# Designing a minibinder against a bacterial glycosyltransferase

The target is a glycosyltransferase from an unclassified gammaproteobacterium, and the binder is an 87-residue helical minibinder. The site poses a mixed chemical problem. Target arginines R120, R124 and R195 sit near the acidic residues E136, D137 and D161, while W178, L180, P182 and L183 offer greasy surface between them. A binder has to match charge in some places and bury nonpolar surface in others.

All the structures and binding outcomes below are computational estimates taken from predicted complexes; nothing has been measured.

Target sequence: MKYKDTSILIFCKAPVPGTVKTRLIPAFGKDRACALHIALSKRIIGEALEANLGEVILFCWPDMSHEFFASFNELRLVVQEGRNLGERMHNAFNKVLAKKRSAVLIGTDCPTIDRYYLDRAMARLLHYDAVIGPAEDGGYGLIGLHTSHPNYFENLAWGSDHICSETCSRFNQAGLHWSLMPLIWDVDRPADVTRYLSLGT

Starting binder, the first parent sequence: MDSVETILKIFRNAYGLNDSEEEEVRLAFLQFIHESDGGSDEEQRQTFVQAFYQHLVEFIKNRYPNADFDPEDIYESLRTAYKAYKR

Modelled complex:
């Protein structure tokens, strides 16, 4: 492992039709939307495992009973804990940072997060207090920390278009020296699916 | 003009541009469209990226003095966004 003191945390929802990629359901139906979630999830989990950059931990939601999670036999599985996404992220960092010097947390929705993007993020954590990967929708698809505080995550309107900029402002107010990664995007709407499919051309 | 407004919204959302900064970038892009009329798609993309790039790097440095970033990453992000949202 290139970064023995840094873990990669992957937040992944159980692929239950009707509960994932719901904005795609009107155009594609719940089963095809769910299949896309599975494909995107397998892609990023595979990228992280094959890169051999650091320990990979799959943070499952709402629990880890779904057979999809069982298909990753040698992958450490943890259930996300918290009343909302911010609490679940903070709690995940707290759990891992008790034993690791730093951690990088990603979701499954950003198709341009690959082993090279992860490597750059983890390398920046060798020299900076935090790293963040801004997304086109105003969220972020990657956040890396040495120390987690609830105020990086609390009182944020998750899903709004100013999440990343508010988080960055809080890093600044906390006096952190942090690193800004290249812009990424998530597959959420039908136009994103077209864009995702065009990556192979 | 839809491509410009889409890209402005993306970068406003990602980097927290205020109304004044967004307008400054919009005006710079409109000037470059006027000056690059009749150029190839690649020339138009390069002109757009160059005009937008300098403003973004300055805004990020001023807004986030403790942030590290590679200006080339901003340039590449703009190229990628323009390619994705051009007609």
């Amino acid at each position: 492992m290139k970064y023995k003191d840094t873990s990669i945390l992957i937040f992944c929802k159980a692929p239950v039709p009707g509960t994932v990629k719901t904005r795609l359901i009107p155009a594609f139906g719940k089963d095809r939307a769910c299949a896309l979630h599975i494909a995107l999830s397998k892609r990023i989990i595979g990228e992280a495992l094959e890169a051999n950059l650091g320990e990979v931990i799959l943070f499952c939601w709402p629990d880890m009973s779904h057979e999809f999670f069982a298909s990753f036999n040698e992958l450490r599985l943890v259930v996300q804990e918290g009343r909302n996404l911010g609490e679940r992220m903070h709690n995940a960092f707290n759990k891992v940072l008790a034993k690791k010097r730093s951690a990088v947390l990603i979701g499954t929705d950003c198709p341009t997060i690959d082993r090279y993007y992860l490597d750059r993020a983890m390398a920046r954590l060798l020299h900076y207090d935090a790293v963040i990967g801004p997304a086109e929708d105003g969220g972020y698809g990657l956040i890396g920390l040495h120390t987690s505080h609830p105020n990086y995550f609390e009182n944020l309107a998750w899903g709004s278009d100013h999440i990343c900029s508010e988080t960055c402002s809080r890093f600044n107010q906390a006096g952190l020296h942090w690193s800004l990664m290249p812009l990424i995007w998530d597959v959420d709407r039908p136009a994103d699916v077209t864009r995702y499919l065009s990556l192979g051309t | 003009m839809d491509s410009v407004e889409t890209i402005l919204k993306i970068f406003r959302n990602a980097y927290g541009l205020n109304d004044s900064e967004e307008e400054e970038v919009r005006l710079a892009f409109l000037q470059f469209i006027h000056e690059s009329d009749g150029g190839s798609d690649e020339e138009q993309r390069q002109t757009f990226v160059q005009a937008f790039y300098q403003h973004l790097v300055e805004f990020i440095k001023n807004r986030y003095p403790n942030a590290d970033f590679d200006p080339e990453d901003i340039y590449e992000s703009l190229r990628t966004a323009y390619k994705a949202y051009k007609r």

In the starting model, the binder's 64–69 loop ran along target strand residues W178 to L180, helix 4 faced the arginines and L183, and helix 1 lay near E136 and D161.

## Round 1: N66->M

This swap in the binder's loop left predicted affinity essentially unchanged, and the parent sequence stayed as it was. The N66 side chain had hydrogen-bonded to the backbone of target L176, and the residue had also touched H177 and paired backbone to backbone with W178. M66 lost the L176 bond but kept the other two contacts. Methionine's larger nonpolar surface may have made up for the missing polar contact.

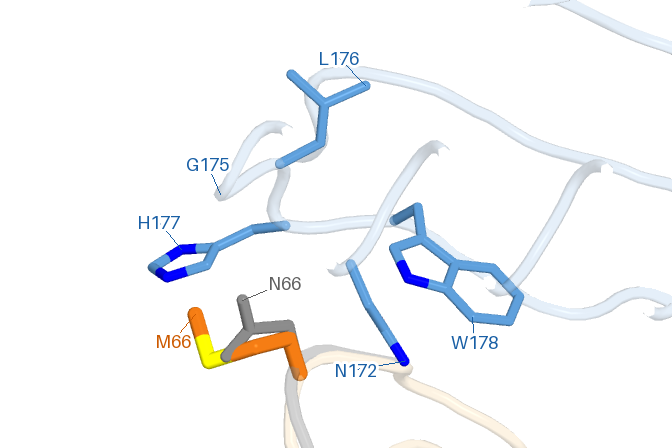
Close-up of N66->M with the old side chain in gray, the new one in orange and target residues N172, G175, L176, H177 and W178 in blue. The close-ups each come from a single predicted structure, whose polar contacts are dashed; the text goes by what most predictions agree on, which may be fewer bonds.

## Round 2: N66->D, F69->Y, D73->A

Together these three swaps made predicted affinity fall sharply, so none was carried forward. N66 and F69 sit in the loop, where F69 had rested against target L180. D73, on helix 4, had formed salt bridges with R120 and R124 and touched P182. The triple variant gave no reliable model of the complex, so its new contacts cannot be read. Alanine carries no charge to offer the two arginines, which probably hurt, but the swaps were not separated.

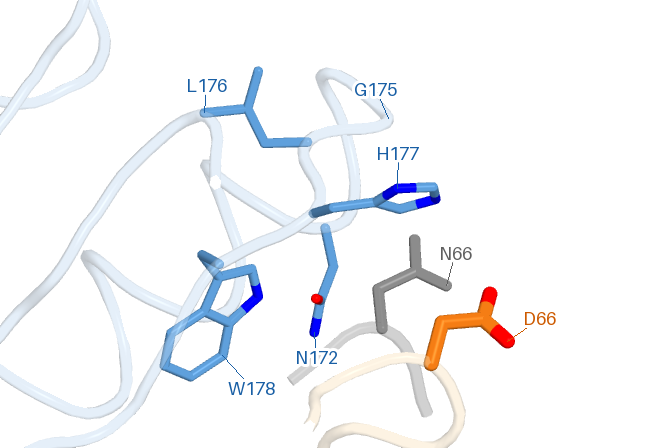
Close-up of N66->D near target residues N172, G175, L176, H177 and W178.

## Round 3: Y64->F

Removing the hydroxyl from this loop tyrosine brought no real change in predicted affinity, and the parent sequence was kept. Y64 had lain against target C168 and W178. F64 held both contacts and added N172, while Y15 on helix 1 picked up P134. The aromatic ring seems to have supplied most of what this position gave in the starting design.

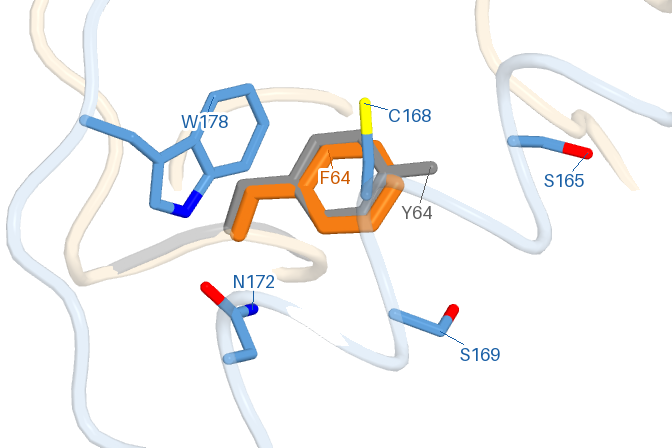
Close-up of Y64->F near target residues S165, C168, S169, N172 and W178.

## Round 4: F11->D, Y64->R, D73->S

Predicted affinity dropped steeply with this trio, and the parent sequence remained in place. F11 on helix 1 had packed against target L183, Y64 against C168 and W178, and D73 had bridged R120 and R124. Here too the complex could not be modelled with confidence. An acid facing a leucine and an uncharged serine facing two arginines are both poor chemical matches, though the result cannot be assigned to either one.

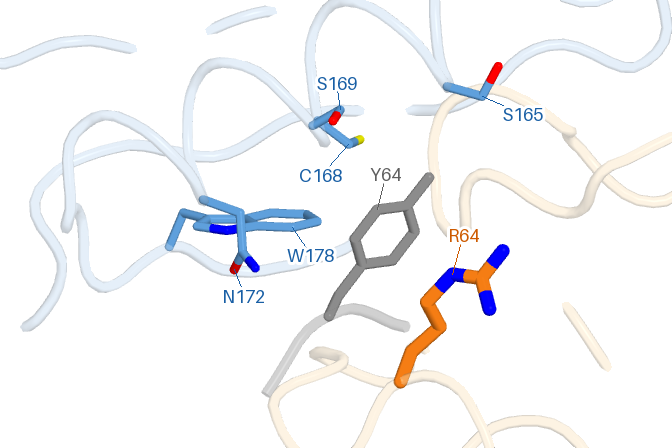
Close-up of Y64->R, with the variant laid onto the earlier design's pose, near target residues S165, C168, S169, N172 and W178.

## Round 5: A14->P

Predicted affinity fell with this single swap on helix 1, which was not kept. A14 had only grazed target P134, A135, C164 and L183. P14 made more contact, packing on L183 and pairing backbone to backbone with S165, and Y15 gained P134. The contacts therefore do not explain the loss. Proline is generally a poor fit within a helix, so strain in the binder itself is a plausible cause.

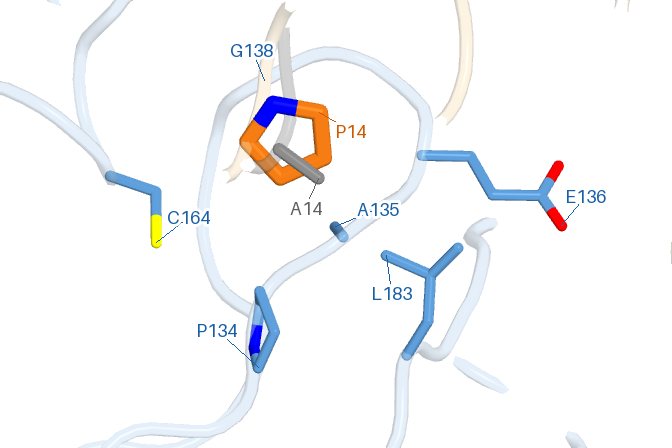
Close-up of A14->P near target residues P134, A135, E136, G138, C164 and L183.

## Round 6: D70->V

Predicted affinity rose, and V70 became part of the parent sequence. D70, in the loop before helix 4, had come only loosely near target R120 and R124; V70 just grazed R124. Elsewhere, the N13 side chain gained a hydrogen bond to the backbone of E136 and contacts with D137 and G138, while F11 lost L183, N66 lost H177 and F69 lost L180. An acid near arginines would normally look useful, so the gain is surprising. The new N13 contacts may have contributed.

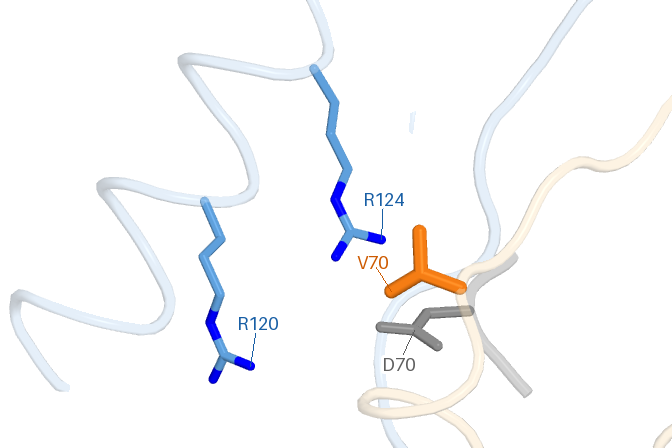
Close-up of D70->V near target residues R120 and R124.

## Round 7: N66->Q, E76->L, A81->S

This combination lowered predicted affinity, and the parent sequence was left alone. Q66 kept the side-chain bond to the backbone of L176 but lost the backbone pairing with W178. On helix 4, E76 had bridged R120 and touched P182, whereas L76 held no steady contact. S81 gained a hydrogen bond to E136, D73 picked up R120, and F11 and F69 regained L183 and L180. N13 lost its contacts with E136, D137 and G138. Losing the negative charge at position 76 is a likely contributor, but the three swaps were never separated.

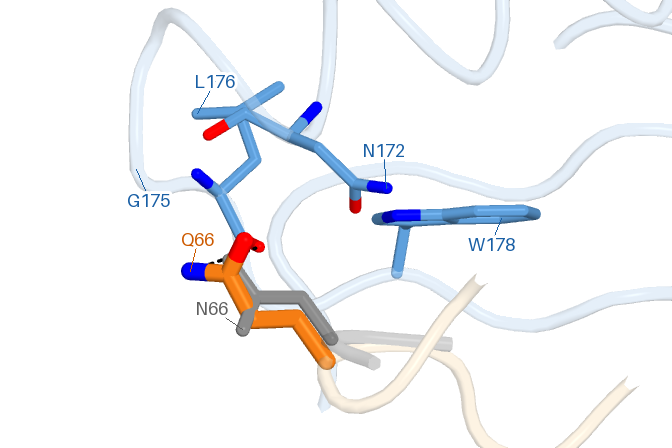
Close-up of N66->Q near target residues N172, G175, L176 and W178.

## Round 8: D68->H, K83->S, R87->Q

Predicted affinity rose again, and all three swaps entered the parent sequence. In the loop, H68 kept the hydrogen bond to target Y128 and the backbone pairing with W178 and L180, and its own backbone added a bond to S179. On helix 4, K83 had barely reached R195, while S83 hydrogen-bonded to it. R87, near the C-terminus, had placed like charge beside R195; Q87 kept the contact without that charge. R63 also gained a hydrogen bond to S165 and Y64 gained L180, though N13 lost E136 and G138 and Y15 lost L180. Less positive charge around R195 probably helped, but the credit belongs to the set.

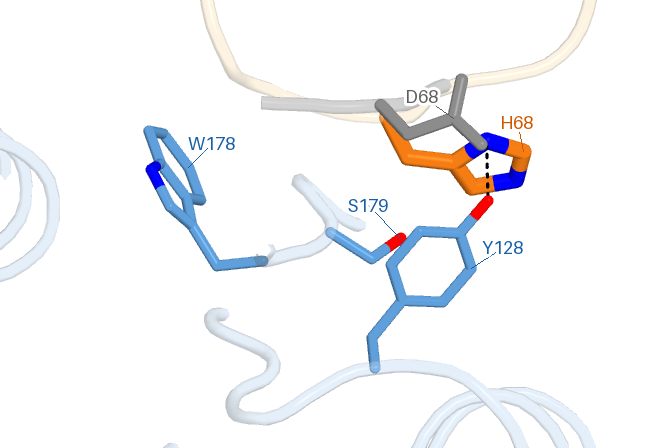
Close-up of D68->H near target residues Y128, W178 and S179.

## Round 9: Y15->F

Predicted affinity fell sharply, and Y15 was retained. This helix 1 tyrosine had only brushed target L180 and L183. F15 packed more firmly on L180, while Y64 lost its contact with S165. The listed contacts do not account for so large a drop. The tyrosine hydroxyl, the only group removed, may matter in a way they do not show.

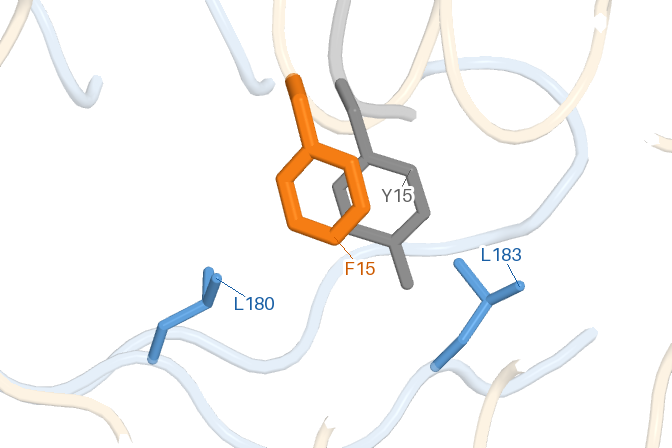
Close-up of Y15->F near target residues L180 and L183.

## Round 10: A84->G

Trimming this helix 4 alanine to glycine cost a great deal of predicted affinity, and the parent sequence did not change. A84 had lightly touched E136 and R195; G84 reached only R195. N13 lost D137, I60 lost L180 and R63 lost its bond to S165. In return, I10 gained L183, Y15 gained L180 and the Y64 side chain bonded to the backbone of S165. Glycine makes helices more flexible, which may have loosened this one.

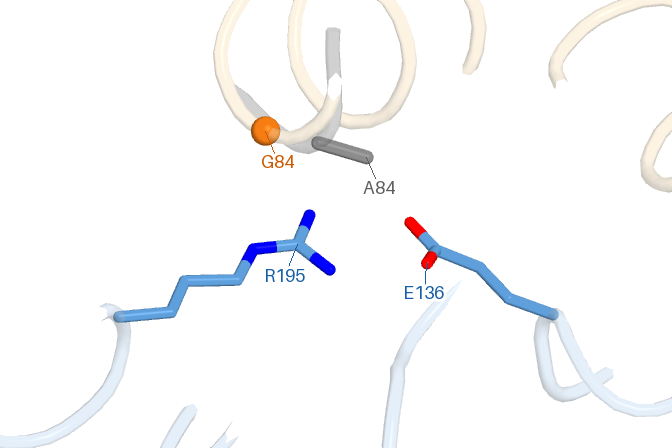
Close-up of A84->G near target residues E136 and R195.

## Round 11: V57->T

This swap on helix 3 also brought a large fall in predicted affinity, and V57 stayed. Neither V57 nor T57 held any steady target contact. At a distance, R63 lost its bond to S165 and N13 lost D137, while I10 gained L183 and Y15 gained L180. The contacts give no direct reason. Threonine is more polar than valine and may suit the binder's own packing less well.

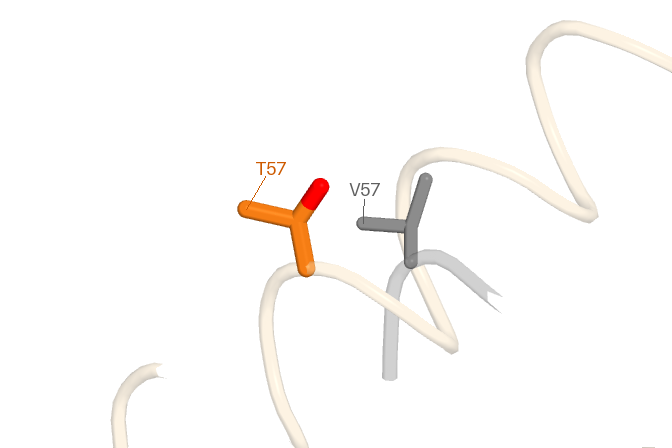
Close-up of V57->T, where no target residue is close enough to be drawn.

## Round 12: R63->S, N66->E, K86->M

Predicted affinity fell heavily with these three swaps, and none was adopted. R63 on helix 3 had hydrogen-bonded to and packed on target S165; S63 merely grazed N172. Position 66 lightly touched N172 and W178 before and after, and position 86 on helix 4 touched nothing steadily in either case. The binder also shifted on the target, costing Y64 its contact with L180 and T80 its contacts with L183 and R195. Serine is probably too short to replace arginine's reach, though the trio hides each swap's share.

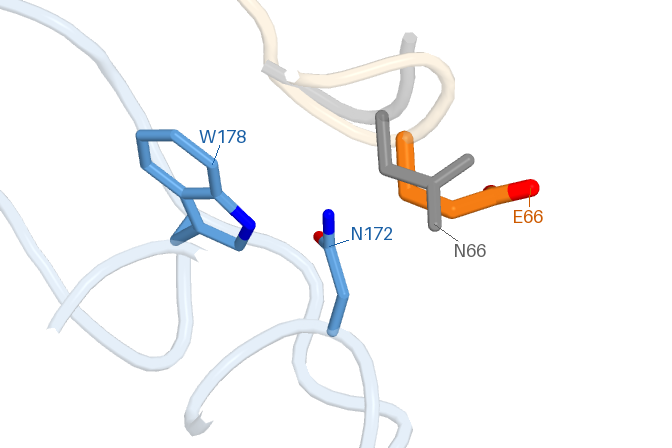
Close-up of N66->E near target residues N172 and W178.

## Round 13: S83->I

With this one swap on helix 4, predicted affinity dropped by a wide margin, so S83 was kept. S83 had hydrogen-bonded to target R195, and I83 had no steady contact. F11 gained L183, Y15 gained L180 and N66 regained its backbone pairing with W178, but R63 lost its bond to S165, Y64 lost S165 and N13 lost D137. Isoleucine's side chain cannot hydrogen-bond to an arginine, which probably explains part of the loss.

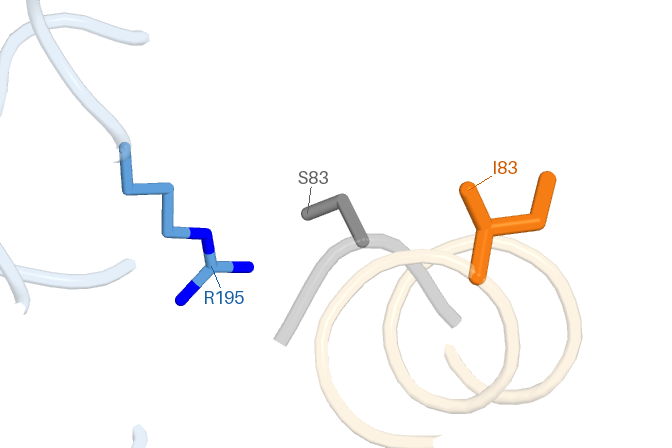
Close-up of S83->I near target residue R195.

## Round 14: N13->T, Y64->E, E76->Q

These swaps together produced another steep fall in predicted affinity, and the parent sequence held. N13 had touched D137 and D161; in a shifted pose, T13 met C168 and S169 instead. Y64 had packed on S165, C168, W178 and L180, while E64 held nothing. Q76 still touched P182 but lost the salt bridge to R120, which D73 picked up. Trading an aromatic ring for a charged chain beside W178 and L180 looks costly, but the swaps cannot be ranked.

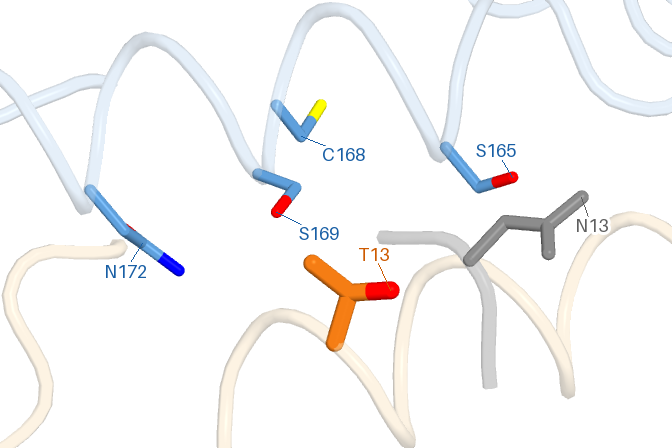
Close-up of N13->T, with the old binder laid onto the new pose, near target residues S165, C168, S169 and N172.

## Round 15: G16->N, N66->E, A84->G

Predicted affinity again fell far below that of the parent sequence, which was unchanged. Position 16, in the loop after helix 1, met no target residue before or after. E66 kept the light touches on N172 and W178, G84 kept only R195, and R63 lost its bond to S165. A84->G had caused a large drop alone, so it may account for much of this one.

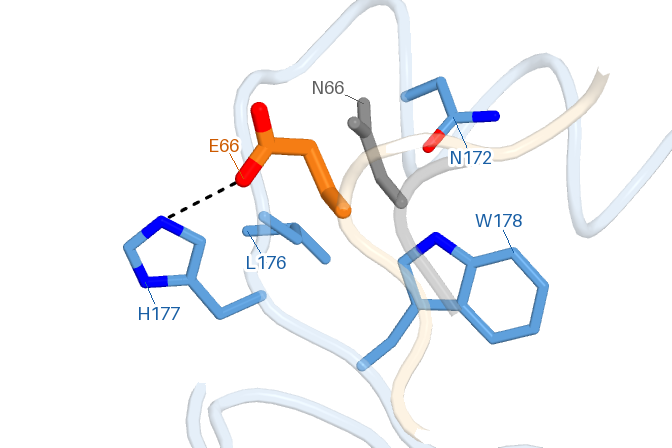
Close-up of N66->E near target residues N172, L176, H177 and W178.

## Round 16: Y15->F, A67->E, V70->I

The result was a severe fall in predicted affinity, and none of the three was taken up. Y15 had brushed L180 and L183, A67 had packed on W178 and V70 had grazed R124. No dependable model of the variant complex emerged, so its contacts are unknown. Y15->F had been strongly unfavorable alone, and a charged glutamate is a doubtful partner for W178.

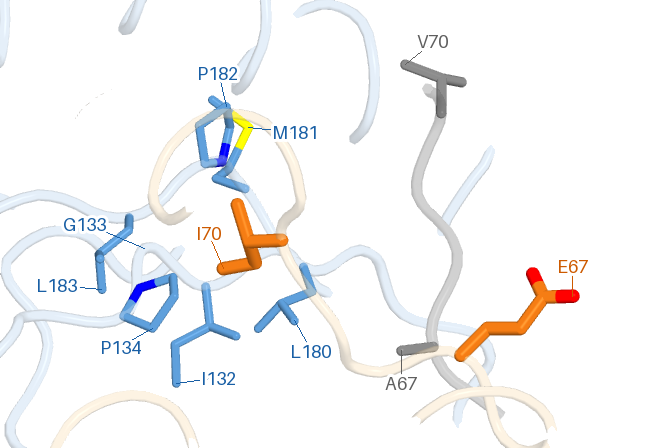
Close-up of A67->E and V70->I, with the variant laid onto the earlier design's pose, near target residues I132, G133, P134, L180, M181, P182 and L183.

## The final design

The best design was the parent sequence set in round 8: the starting binder with D68->H, D70->V, K83->S and R87->Q. Its predicted affinity was far above the start's, and its interface was modelled with confidence.

Final binder: MDSVETILKIFRNAYGLNDSEEEEVRLAFLQFIHESDGGSDEEQRQTFVQAFYQHLVEFIKNRYPNAHFVPEDIYESLRTAYSAYKQ

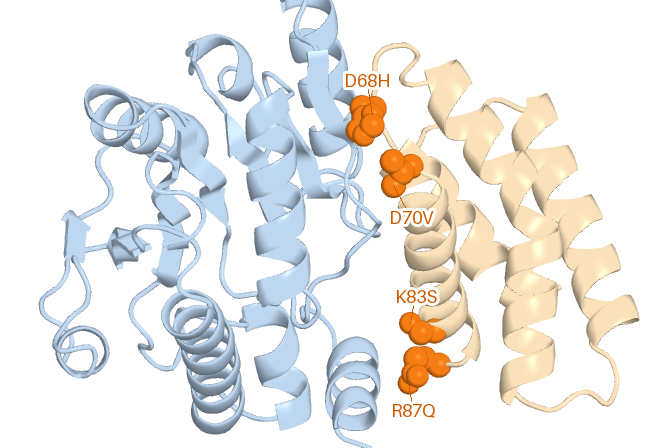
The whole final complex, with the target in pale blue, the binder in pale orange and the side chains that differ from the start shown as orange spheres.

## What this target wants from a binder

The predictions favor acids on helix 4 facing target R120 and R124. In the final model E76 bridges R120 and D73 bridges R124, and every combination that removed either charge did worse, though neither position was tested alone.

Around R195, they favor small or polar neutral side chains over added positive charge. S83 and Q87 arrived together in an improved design, and S83->I alone was strongly unfavorable. A84 is best left as alanine.

Along W178 and L180, the predictions favor an aromatic at position 64. Phenylalanine matched tyrosine in the starting design, while arginine and glutamate appeared only in failing combinations. A67 and H68 complete this strip. Position 66 tolerated methionine early on, but its acidic variants came only in groups that fared badly.

R63, which bonds to S165, is worth keeping, with the caution that its replacement was tested only in company. Y15 and V57 deserve protection despite their slight or absent target contact, since a conservative change at either was predicted to be very costly. Proline at position 14 is also best avoided. Valine at position 70 helped, a reminder that an acid near an arginine does not always pay.